# An antibody Fv against a head decoration protein

The target is a head decoration protein from Alphaproteobacteria, possibly one domain of it. The site spans a helical patch, neighbouring strands and alanine-rich loops.

Target sequence: MGYLNDRILDLGLTVLTTEANRLDICHTEPATYAQATGTYSLGHKAGLSVGAPAARTPSGRKVTVAAFEDGTVTGTSTSSATDAEFWAITDTVNSRLLAAGPLTTAQYMTADNTFRIAAFDIWLAGLDG

Starting Fv: VH: QVQLQESGPGLVKPSETLSLTCTVSGFSVSEYPWHWVRQAPGKGLEWLGVIFHDGDTEYNTPFTSRLTISVDTSKNQFSLKLSSVTAADTAVYYCAREANGYFDHWGQGTLVTVSS VL: EIVLTQSPDFQSVTPKEKVTITCRASQSIYNMLHWYQQKPDQSPKLLIKHASTLESGIPSRFSGSGSGTDFTLTINSLEAEDAATYYCQQGFTTPATFGQGTKLEIK

This is the structural model for those sequences.
């Protein structure tokens, strides 16, 4: 038992709500903006929607990345959209990689020149223990 | 084009349960956070709660014991139930879609009157 | 809970003049302040998002400014159709909260 004011978590999460504007699907986990949007990218969605920080059940705070069905597949000469294993969220105004994580089969689907992502949450854990 | 439409009884007796449904078209109800907001006659806007893509909910503090928001993905609808109503619950009830912390689509609203 | 206080509550304005409405937050909400217009018997309509970004389809006579705790909605050259009640809303944290509203009437 302990206390962590929602404002502590929400200030971090609000960066995603206000700055995140692009998602890429990647074959390798990116560590930089250039990797996420270029070198490792197999496709992207501009105009990403990330909701405001909200309560997460059973605990903590979250933002929700809205689903979309109109991601653009770009591929590479050596990889296709079916090789994507990671998502990456970036701020293209400031050229900043904001978050990246593994794609799951439940959230990701691709067809020809498009890809789809089901809605998913990004959340911050509270106090340890 | 996203459209939201509230439906339900316009008259509810005190102590009974107010029940409303919002029908969503143009997007799947599982894609965005969906909210209920109400407005008592001549008053301002009051946020009631939200339901997320995975069925998670959050309710405004005064309503946590009386409010249930649920989703029916097969009908592309989400619903509100407010139990133990009084005259203070008389209001226009709106459903709304959240984007980046703001509400970009609203239903037309439905007036619910709580009266004997 | 973050309280939003609008000023003024009511304003009667001559057509073609400039109108300024303020919204003050009880704590910093950065740029997470949004403005809505509501005409009688209608649902709210989004005008301005994230303090200063004009929503698509909204006339350019509407503008917003501010950050932190002090925000302003401006209507340059008021038109008759702008008679309405205006609300600010914070989307920084739940519960989402609204200002009490500012009613504009045209003289």
């Amino acid at each position: 038992m302990g206390y962590l004011n929602d404002r502590i978590l929400d200030l971090g999460l609000t960066v995603l709500t206000t700055e995140a504007n692009r998602l890429d699907i990647c074959h390798t986990e990116p560590a930089t903006y250039a990797q996420a949007t270029g070198t490792y990218s197999l496709g992207h969605k501009a105009g990403l929607s990330v909701g405001a920080p909200a309560a997460r059940t059973p605990s903590g705070r979250k933002v929700t990345v809205a689903a979309f069905e109109d991601g653009t597949v770009t591929g590479t000469s050596t990889s296709s959209a079916t090789d994507a294993e990671f998502w990456a969220i970036t701020d293209t105004v400031n050229s900043r990689l904001l978050a990246a994580g593994p794609l799951t089969t439940a959230q990701y689907m691709t067809a020809d020149n498009t890809f789809r992502i089901a809605a998913f949450d990004i959340w911050l854990a509270g106090l340890d223990g | 084009q996203v459209q939201l439409q509230e439906s339900g009884p316009g008259l509810v007796k005190p102590s009974e349960t107010l029940s409303l449904t919002c029908t969503v078209s143009g997007f799947s109800v599982s894609e965005y956070p969906w909210h209920w907001v109400r407005q008592a006659p001549g008053k301002g806007l009051e946020w009631l709660g939200v339901i997320f893509h995975d069925g998670d909910t959050e309710y405004n503090t005064p309503f946590t014991s009386r409010l249930t928001i649920s989703v029916d993905t097969s009908k592309n609808q989400f619903s509100l139930k407010l139990s133990s109503v009084t005259a203070a619950d008389t209001a226009v009830y709106y459903c709304a879609r959240e984007a980046n912390g703001y509400f970009d689509h609203w239903g037309q609203g439905t007036l619910v009157t709580v009266s004997s | 809970e973050i309280v939003l206080t609008q000023s003024p509550d009511f304003q009667s304005v001559t057509p073609k003049e400039k109108v300024t409405i303020t919204c003050r937050a009880s704590q910093s909400i950065y740029n997470m302040l949004h403005w809505y217009q509501q005409k009688p018997d209608q649902s709210p309509k989004l005008l301005i998002k994230h303090a200063s970004t004009l929503e698509s389809g909204i006339p350019s006579r509407f503008s917003g400014s501010g950050s932190g705790t002090d925000f302003t909605l401006t209507i340059n050259s008021l038109e008759a159709e702008d008679a309405a009640t205006y609300y600010c809303q914070q989307g920084f944290t739940t519960p989402a909260t609204f200002g009490q509203g500012t009613k504009l009437e045209i003289k």

All structures and binding outcomes here are computed, and none comes from an experiment. Binder residues are marked VH or VL, and unmarked residues belong to the target. Numbering is sequential along each chain and follows no antibody scheme. Each variant is made from the best design so far and compared with it.

## The aromatic contacts

What does VL F92T do at the helical patch?

Prediction: Computed binding goes down. VL F92 lies against target L11 and T14, and the smaller, more polar threonine probably cannot cover that surface. The variant has no reliable structure to confirm this, and phenylalanine stays.

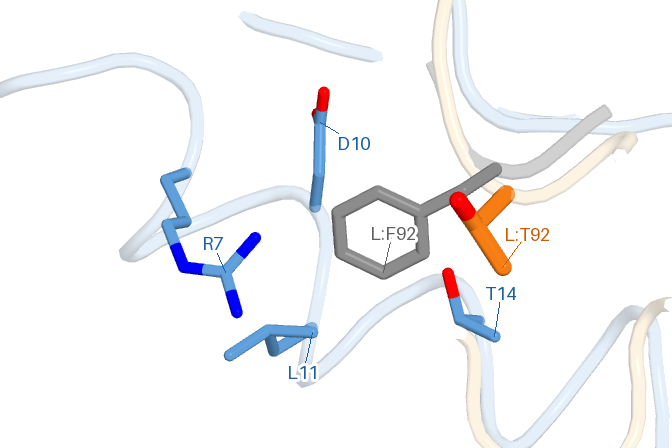
VL F92T is shown near target L11 and T14, with the old side chain gray, the new one orange and target residues blue. In every panel, a dashed line is a polar contact in that particular model; a bond that most other predictions lack is treated as absent in the text.

How do VH Y32A and VH F52T fare together?

Prediction: The pair underperforms in silico and is dropped. VH Y32 rests on target A66, and VH F52 on A54 and K62. Removing both rings plausibly costs nonpolar contact, but the new arrangement is uncertain and neither swap can be blamed alone.

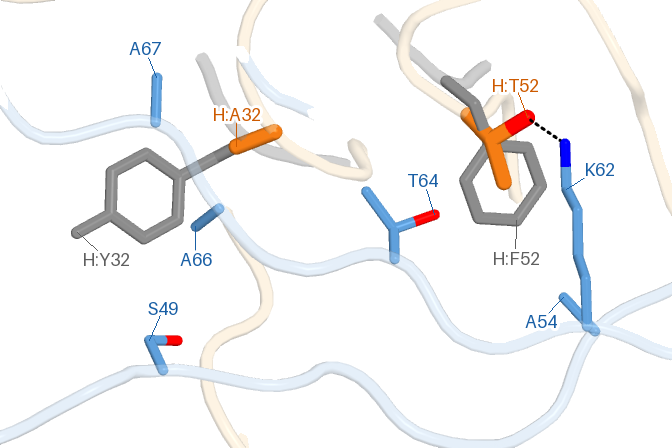
VH Y32A and VH F52T appear with target A54, K62 and A66.

## The alanine-rich loops and their surroundings

What happens with VH E98Q?

Prediction: This variant is expected to be a much weaker binder, so glutamate stays. VH E98 hydrogen-bonds to the backbone of target A52. Glutamine is similar in size but neutral, which suggests that the carboxylate matters, although no dependable model shows where glutamine sits.

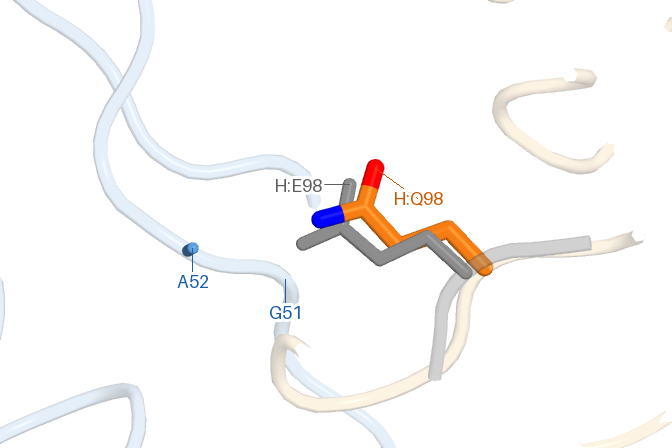
VH E98Q is drawn beside target G51 and A52.

What about VH F52Q with VL T94F?

Prediction: The combination is far inferior by the score and is set aside. Both original residues touch target A54, while VH F52 also meets K62 and VL T94 hydrogen-bonds to R61. One swap removes a ring and the other a hydroxyl. Either could matter, and the resulting complex is too uncertain to tell.

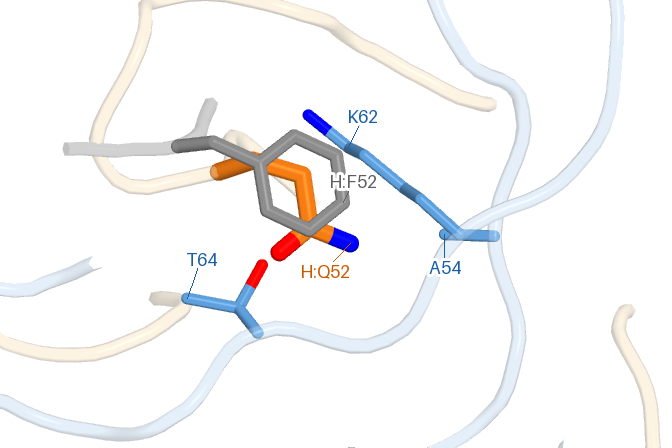
VH F52Q is shown with target A54, K62 and T64.

How does VH E98F compare?

Prediction: Computed binding falls steeply, and the swap is discarded. The variant cannot be placed reliably, but a phenylalanine side chain cannot reproduce the hydrogen bond to target A52. As with glutamine, losing the carboxylate is a likely cause.

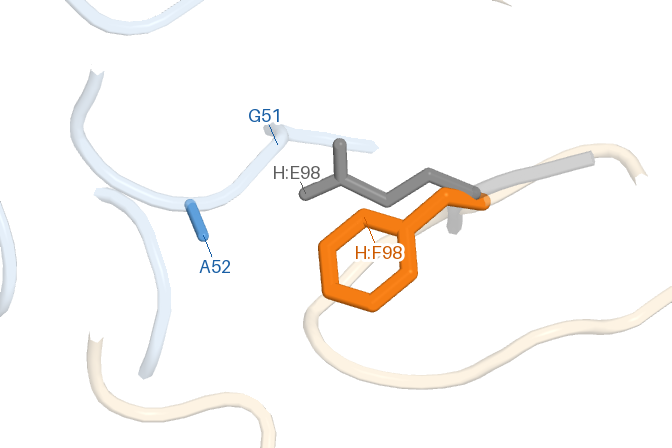
VH E98F appears next to target G51 and A52.

What follows from VH A99G?

Prediction: It underperforms in silico, so alanine remains. VH A99 only grazes target S49, V50 and G51, and the variant's contacts are uncertain, so they explain little. Glycine may make this CDR3 loop too flexible.

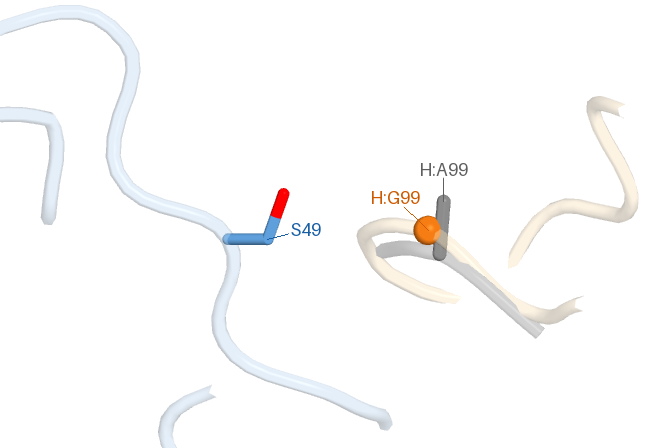
VH A99G is drawn with target S49.

And VH G101R, in the same loop?

Prediction: A weaker binder is expected, and glycine is retained. VH G101 just brushes target T17 and A52. A long, charged arginine may crowd the space or alter the backbone, though there is no trustworthy structure to check.

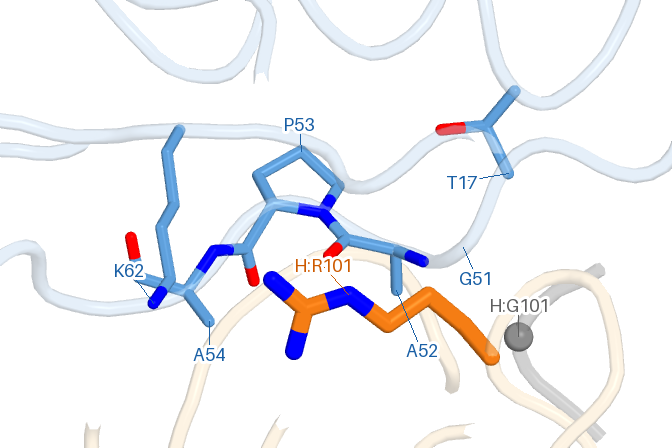
VH G101R is laid onto the earlier design's pose, near target T17 and A52.

What do VH F52W and VH A99H do together?

Prediction: They underperform by a wide margin in silico and are dropped. Both enlarge side chains near one target loop, where VH F52 contacts A54 and VH A99 skims S49 to G51. Crowding is plausible, but the new geometry is unresolved and the two effects cannot be separated.

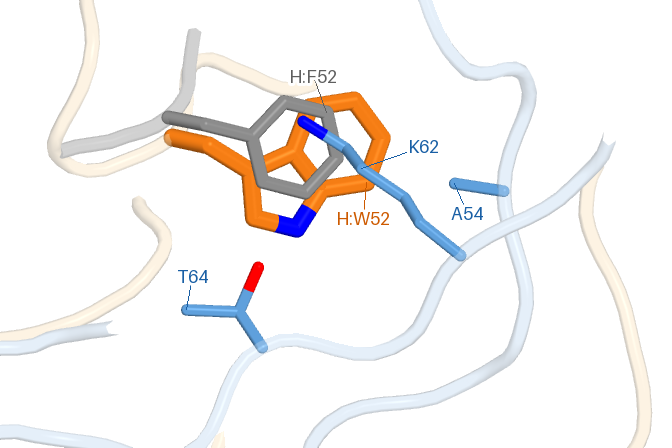
VH F52W appears with target A54, K62 and T64.

How does VH E31V fare?

Prediction: It is far inferior by the score and is not kept. VH E31 touches target A67 and shares a backbone-to-backbone hydrogen bond with it, while lying near the like-charged E69. Valine removes that charge, but its branched, nonpolar side chain may disturb the loop. Its own contacts cannot be assigned.

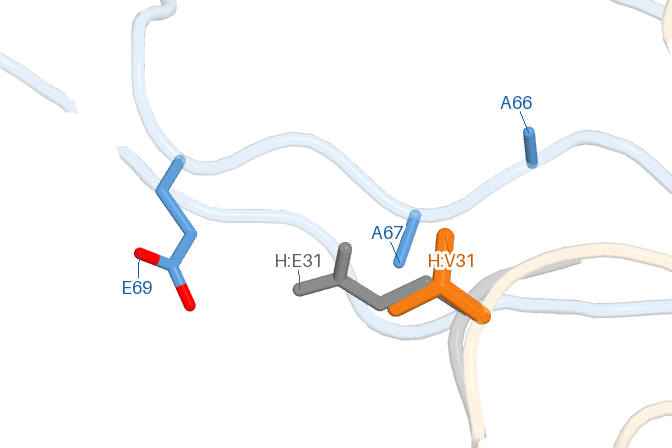
VH E31V is shown beside target A66, A67 and E69.

## The helical patch and its border

What happens when VH E98F is paired with VL F92W?

Prediction: Computed binding drops sharply, and neither swap is kept. The original residues contact target A52 and the L11/T14 surface, respectively, and the variant has no credible placement. VH E98F causes a large drop alone, so this says little about tryptophan.

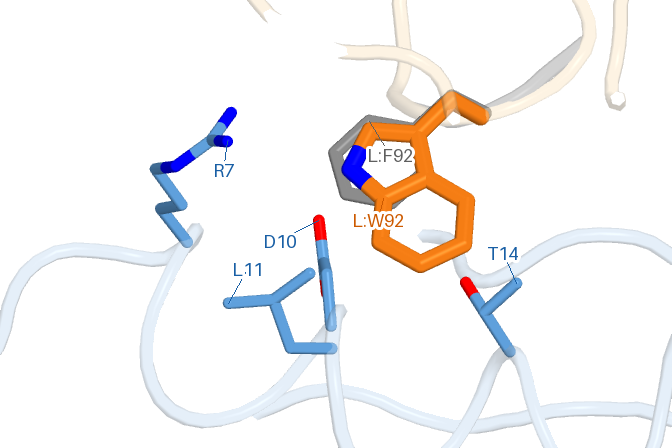
VL F92W is overlaid on the earlier design's pose, with target R7, D10, L11 and T14.

What happens when VH N100K is paired with VL Y30I?

Prediction: The pair outperforms the best design so far in silico, and both swaps carry forward. VH N100 hydrogen-bonds to the backbone of target V50, whereas the longer lysine reaches that of A20. VL Y30 rests on L11, whereas isoleucine only grazes T14, and VL M32 loses contact with T17. Lysine's amine suits a backbone carbonyl and may offset the lost packing, but neither swap is tested alone.

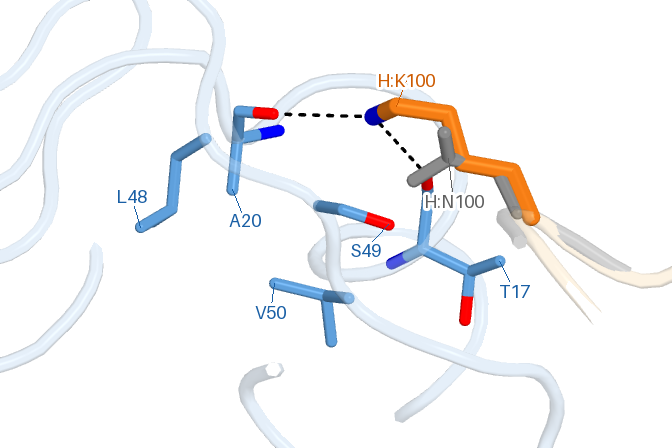
VH N100K is drawn with target T17, A20, S49 and V50.

What does VL S28D do?

Prediction: Computed binding goes up, and aspartate is kept. The hydrogen bond from this position's backbone to target R7 persists, and a negative side chain may complement the arginine, although no salt bridge is modelled. Elsewhere, VL F92 gains contact with R7 and VL M32 regains T17, while VH H53 loses a hydrogen bond to the A119 backbone.

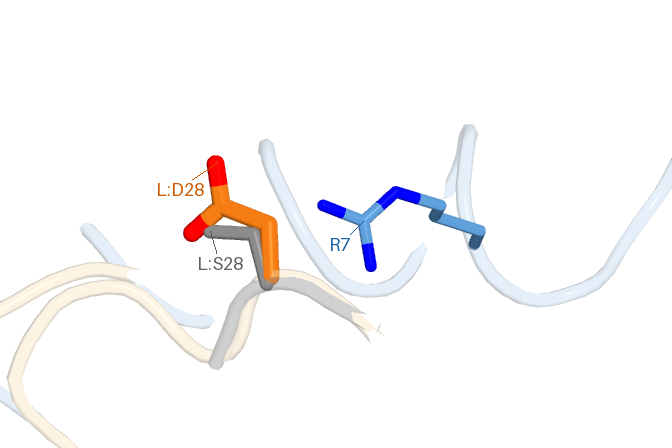
VL S28D appears beside target R7.

## The strands and adjoining loops

How does VH D56Y compare?

Prediction: A much weaker binder is expected, so aspartate stays. VH D56 hydrogen-bonds to both the backbone and side chain of target T57 and forms a salt bridge with K62. Tyrosine's placement is unclear, but a bulky neutral ring probably breaks up this network.

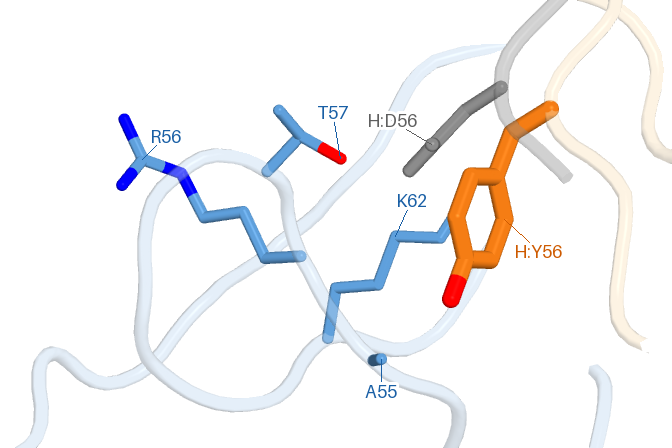
VH D56Y is shown with target T57 and K62.

What about VH E31S?

Prediction: This variant is superior by the score and becomes the best design so far. Serine keeps the backbone hydrogen bond to target A67, gives up the packing there and removes the negative charge near E69. Valine also removes that charge, so the benefit seems to require a small or polar replacement as well.

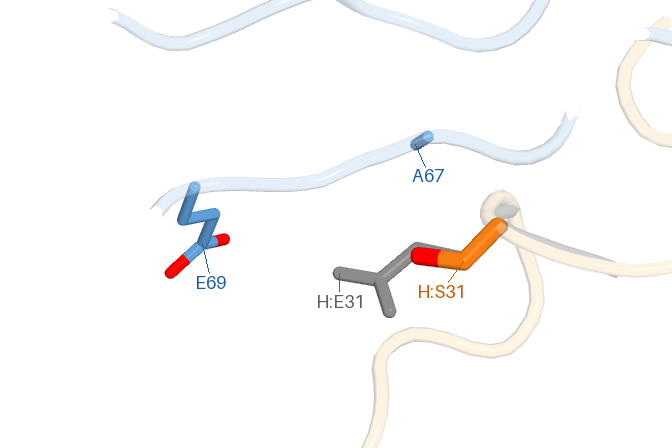
VH E31S is drawn near target A67 and E69.

How do VH Y32D and VH H53Y fare together?

Prediction: They underperform in silico and are set aside. VH D32 hardly reaches target A66, against which the tyrosine packs. VH Y53 adds contact with T64 and bonds to the backbone of D121 instead of its side chain, while VH S31 gains packing with A67. The lost ring or the altered bond may outweigh these additions.

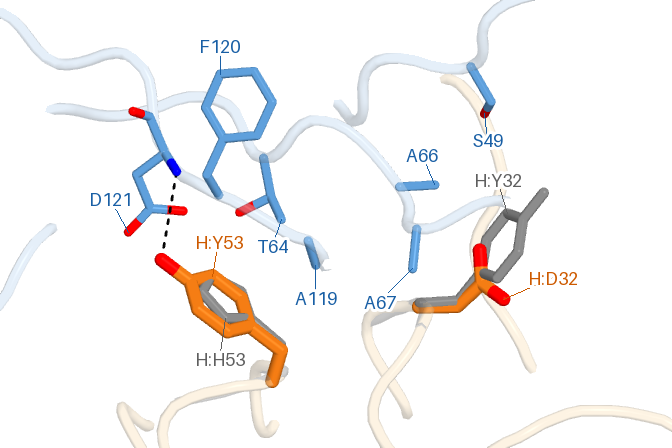
VH Y32D and VH H53Y appear with target T64, A66 and D121.

What follows from VH F52H?

Prediction: Computed binding declines, and phenylalanine remains. Histidine keeps the contact with target K62 but loses A54, whose methyl group probably prefers a nonpolar ring. Neighbours shift too: VH H53 trades F120 for T64, VH D56 and VH E58 lose packing with T57 and A55, respectively, and VH D54 gains a salt bridge with K62.

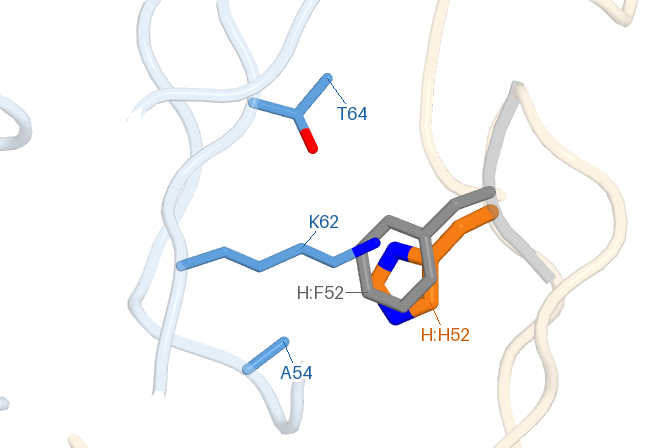
VH F52H is shown beside target A54, K62 and T64.

## The threonines of the helical patch

What does VL M32T do?

Prediction: The variant is expected to be a stronger binder, and threonine is kept. Methionine lies against target T14 and T18, which threonine only brushes. VH K100 gains packing with T17 and VL F92 with D10 and T14, while VL I30 loses T14. The shorter side chain may let its neighbours settle closer.

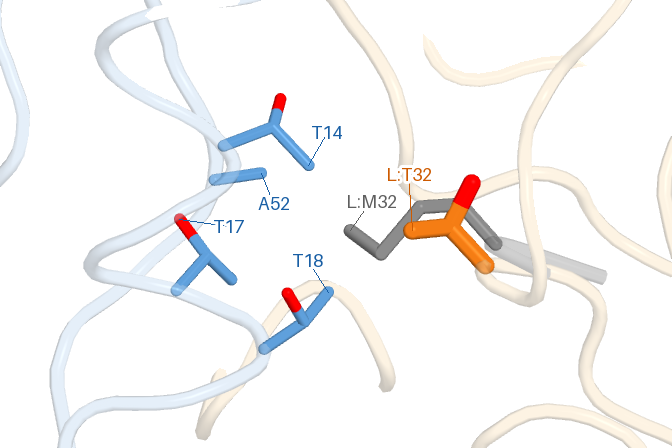
VL M32T is drawn with target T14, T17 and T18.

## What this target wants from a binder

The best design overall carries VH E31S and VH N100K with VL S28D, VL Y30I and VL M32T. It far outperforms the start in silico, and its interface is predicted with confidence.

Final Fv: VH: QVQLQESGPGLVKPSETLSLTCTVSGFSVSSYPWHWVRQAPGKGLEWLGVIFHDGDTEYNTPFTSRLTISVDTSKNQFSLKLSSVTAADTAVYYCAREAKGYFDHWGQGTLVTVSS VL: EIVLTQSPDFQSVTPKEKVTITCRASQDIINTLHWYQQKPDQSPKLLIKHASTLESGIPSRFSGSGSGTDFTLTINSLEAEDAATYYCQQGFTTPATFGQGTKLEIK

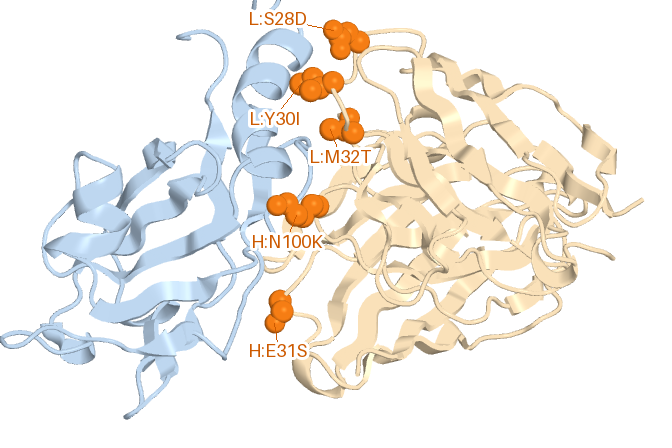
The whole final complex shows the target in pale blue and the binder in pale orange, with side chains that differ from the start as orange spheres.

The predictions favor phenylalanine at VL 92, over target L11 and T14, and at VH 52, against A54 and K62. They also favor acidic side chains at VH 56, for T57 and K62, and at VH 98, for the A52 backbone. VH Y32, VH H53 and VL T94 supply further contacts, though they are changed only in paired swaps.

Around these positions, the predictions prefer serine at VH 31, aspartate at VL 28 near target R7, and a compact threonine at VL 32. Lysine at VH 100 and isoleucine at VL 30 are supported only as a pair.

They argue against polar replacements for the two phenylalanines, loss of the carboxylate at VH 56 or VH 98, valine at VH 31, glycine at VH 99 and arginine at VH 101.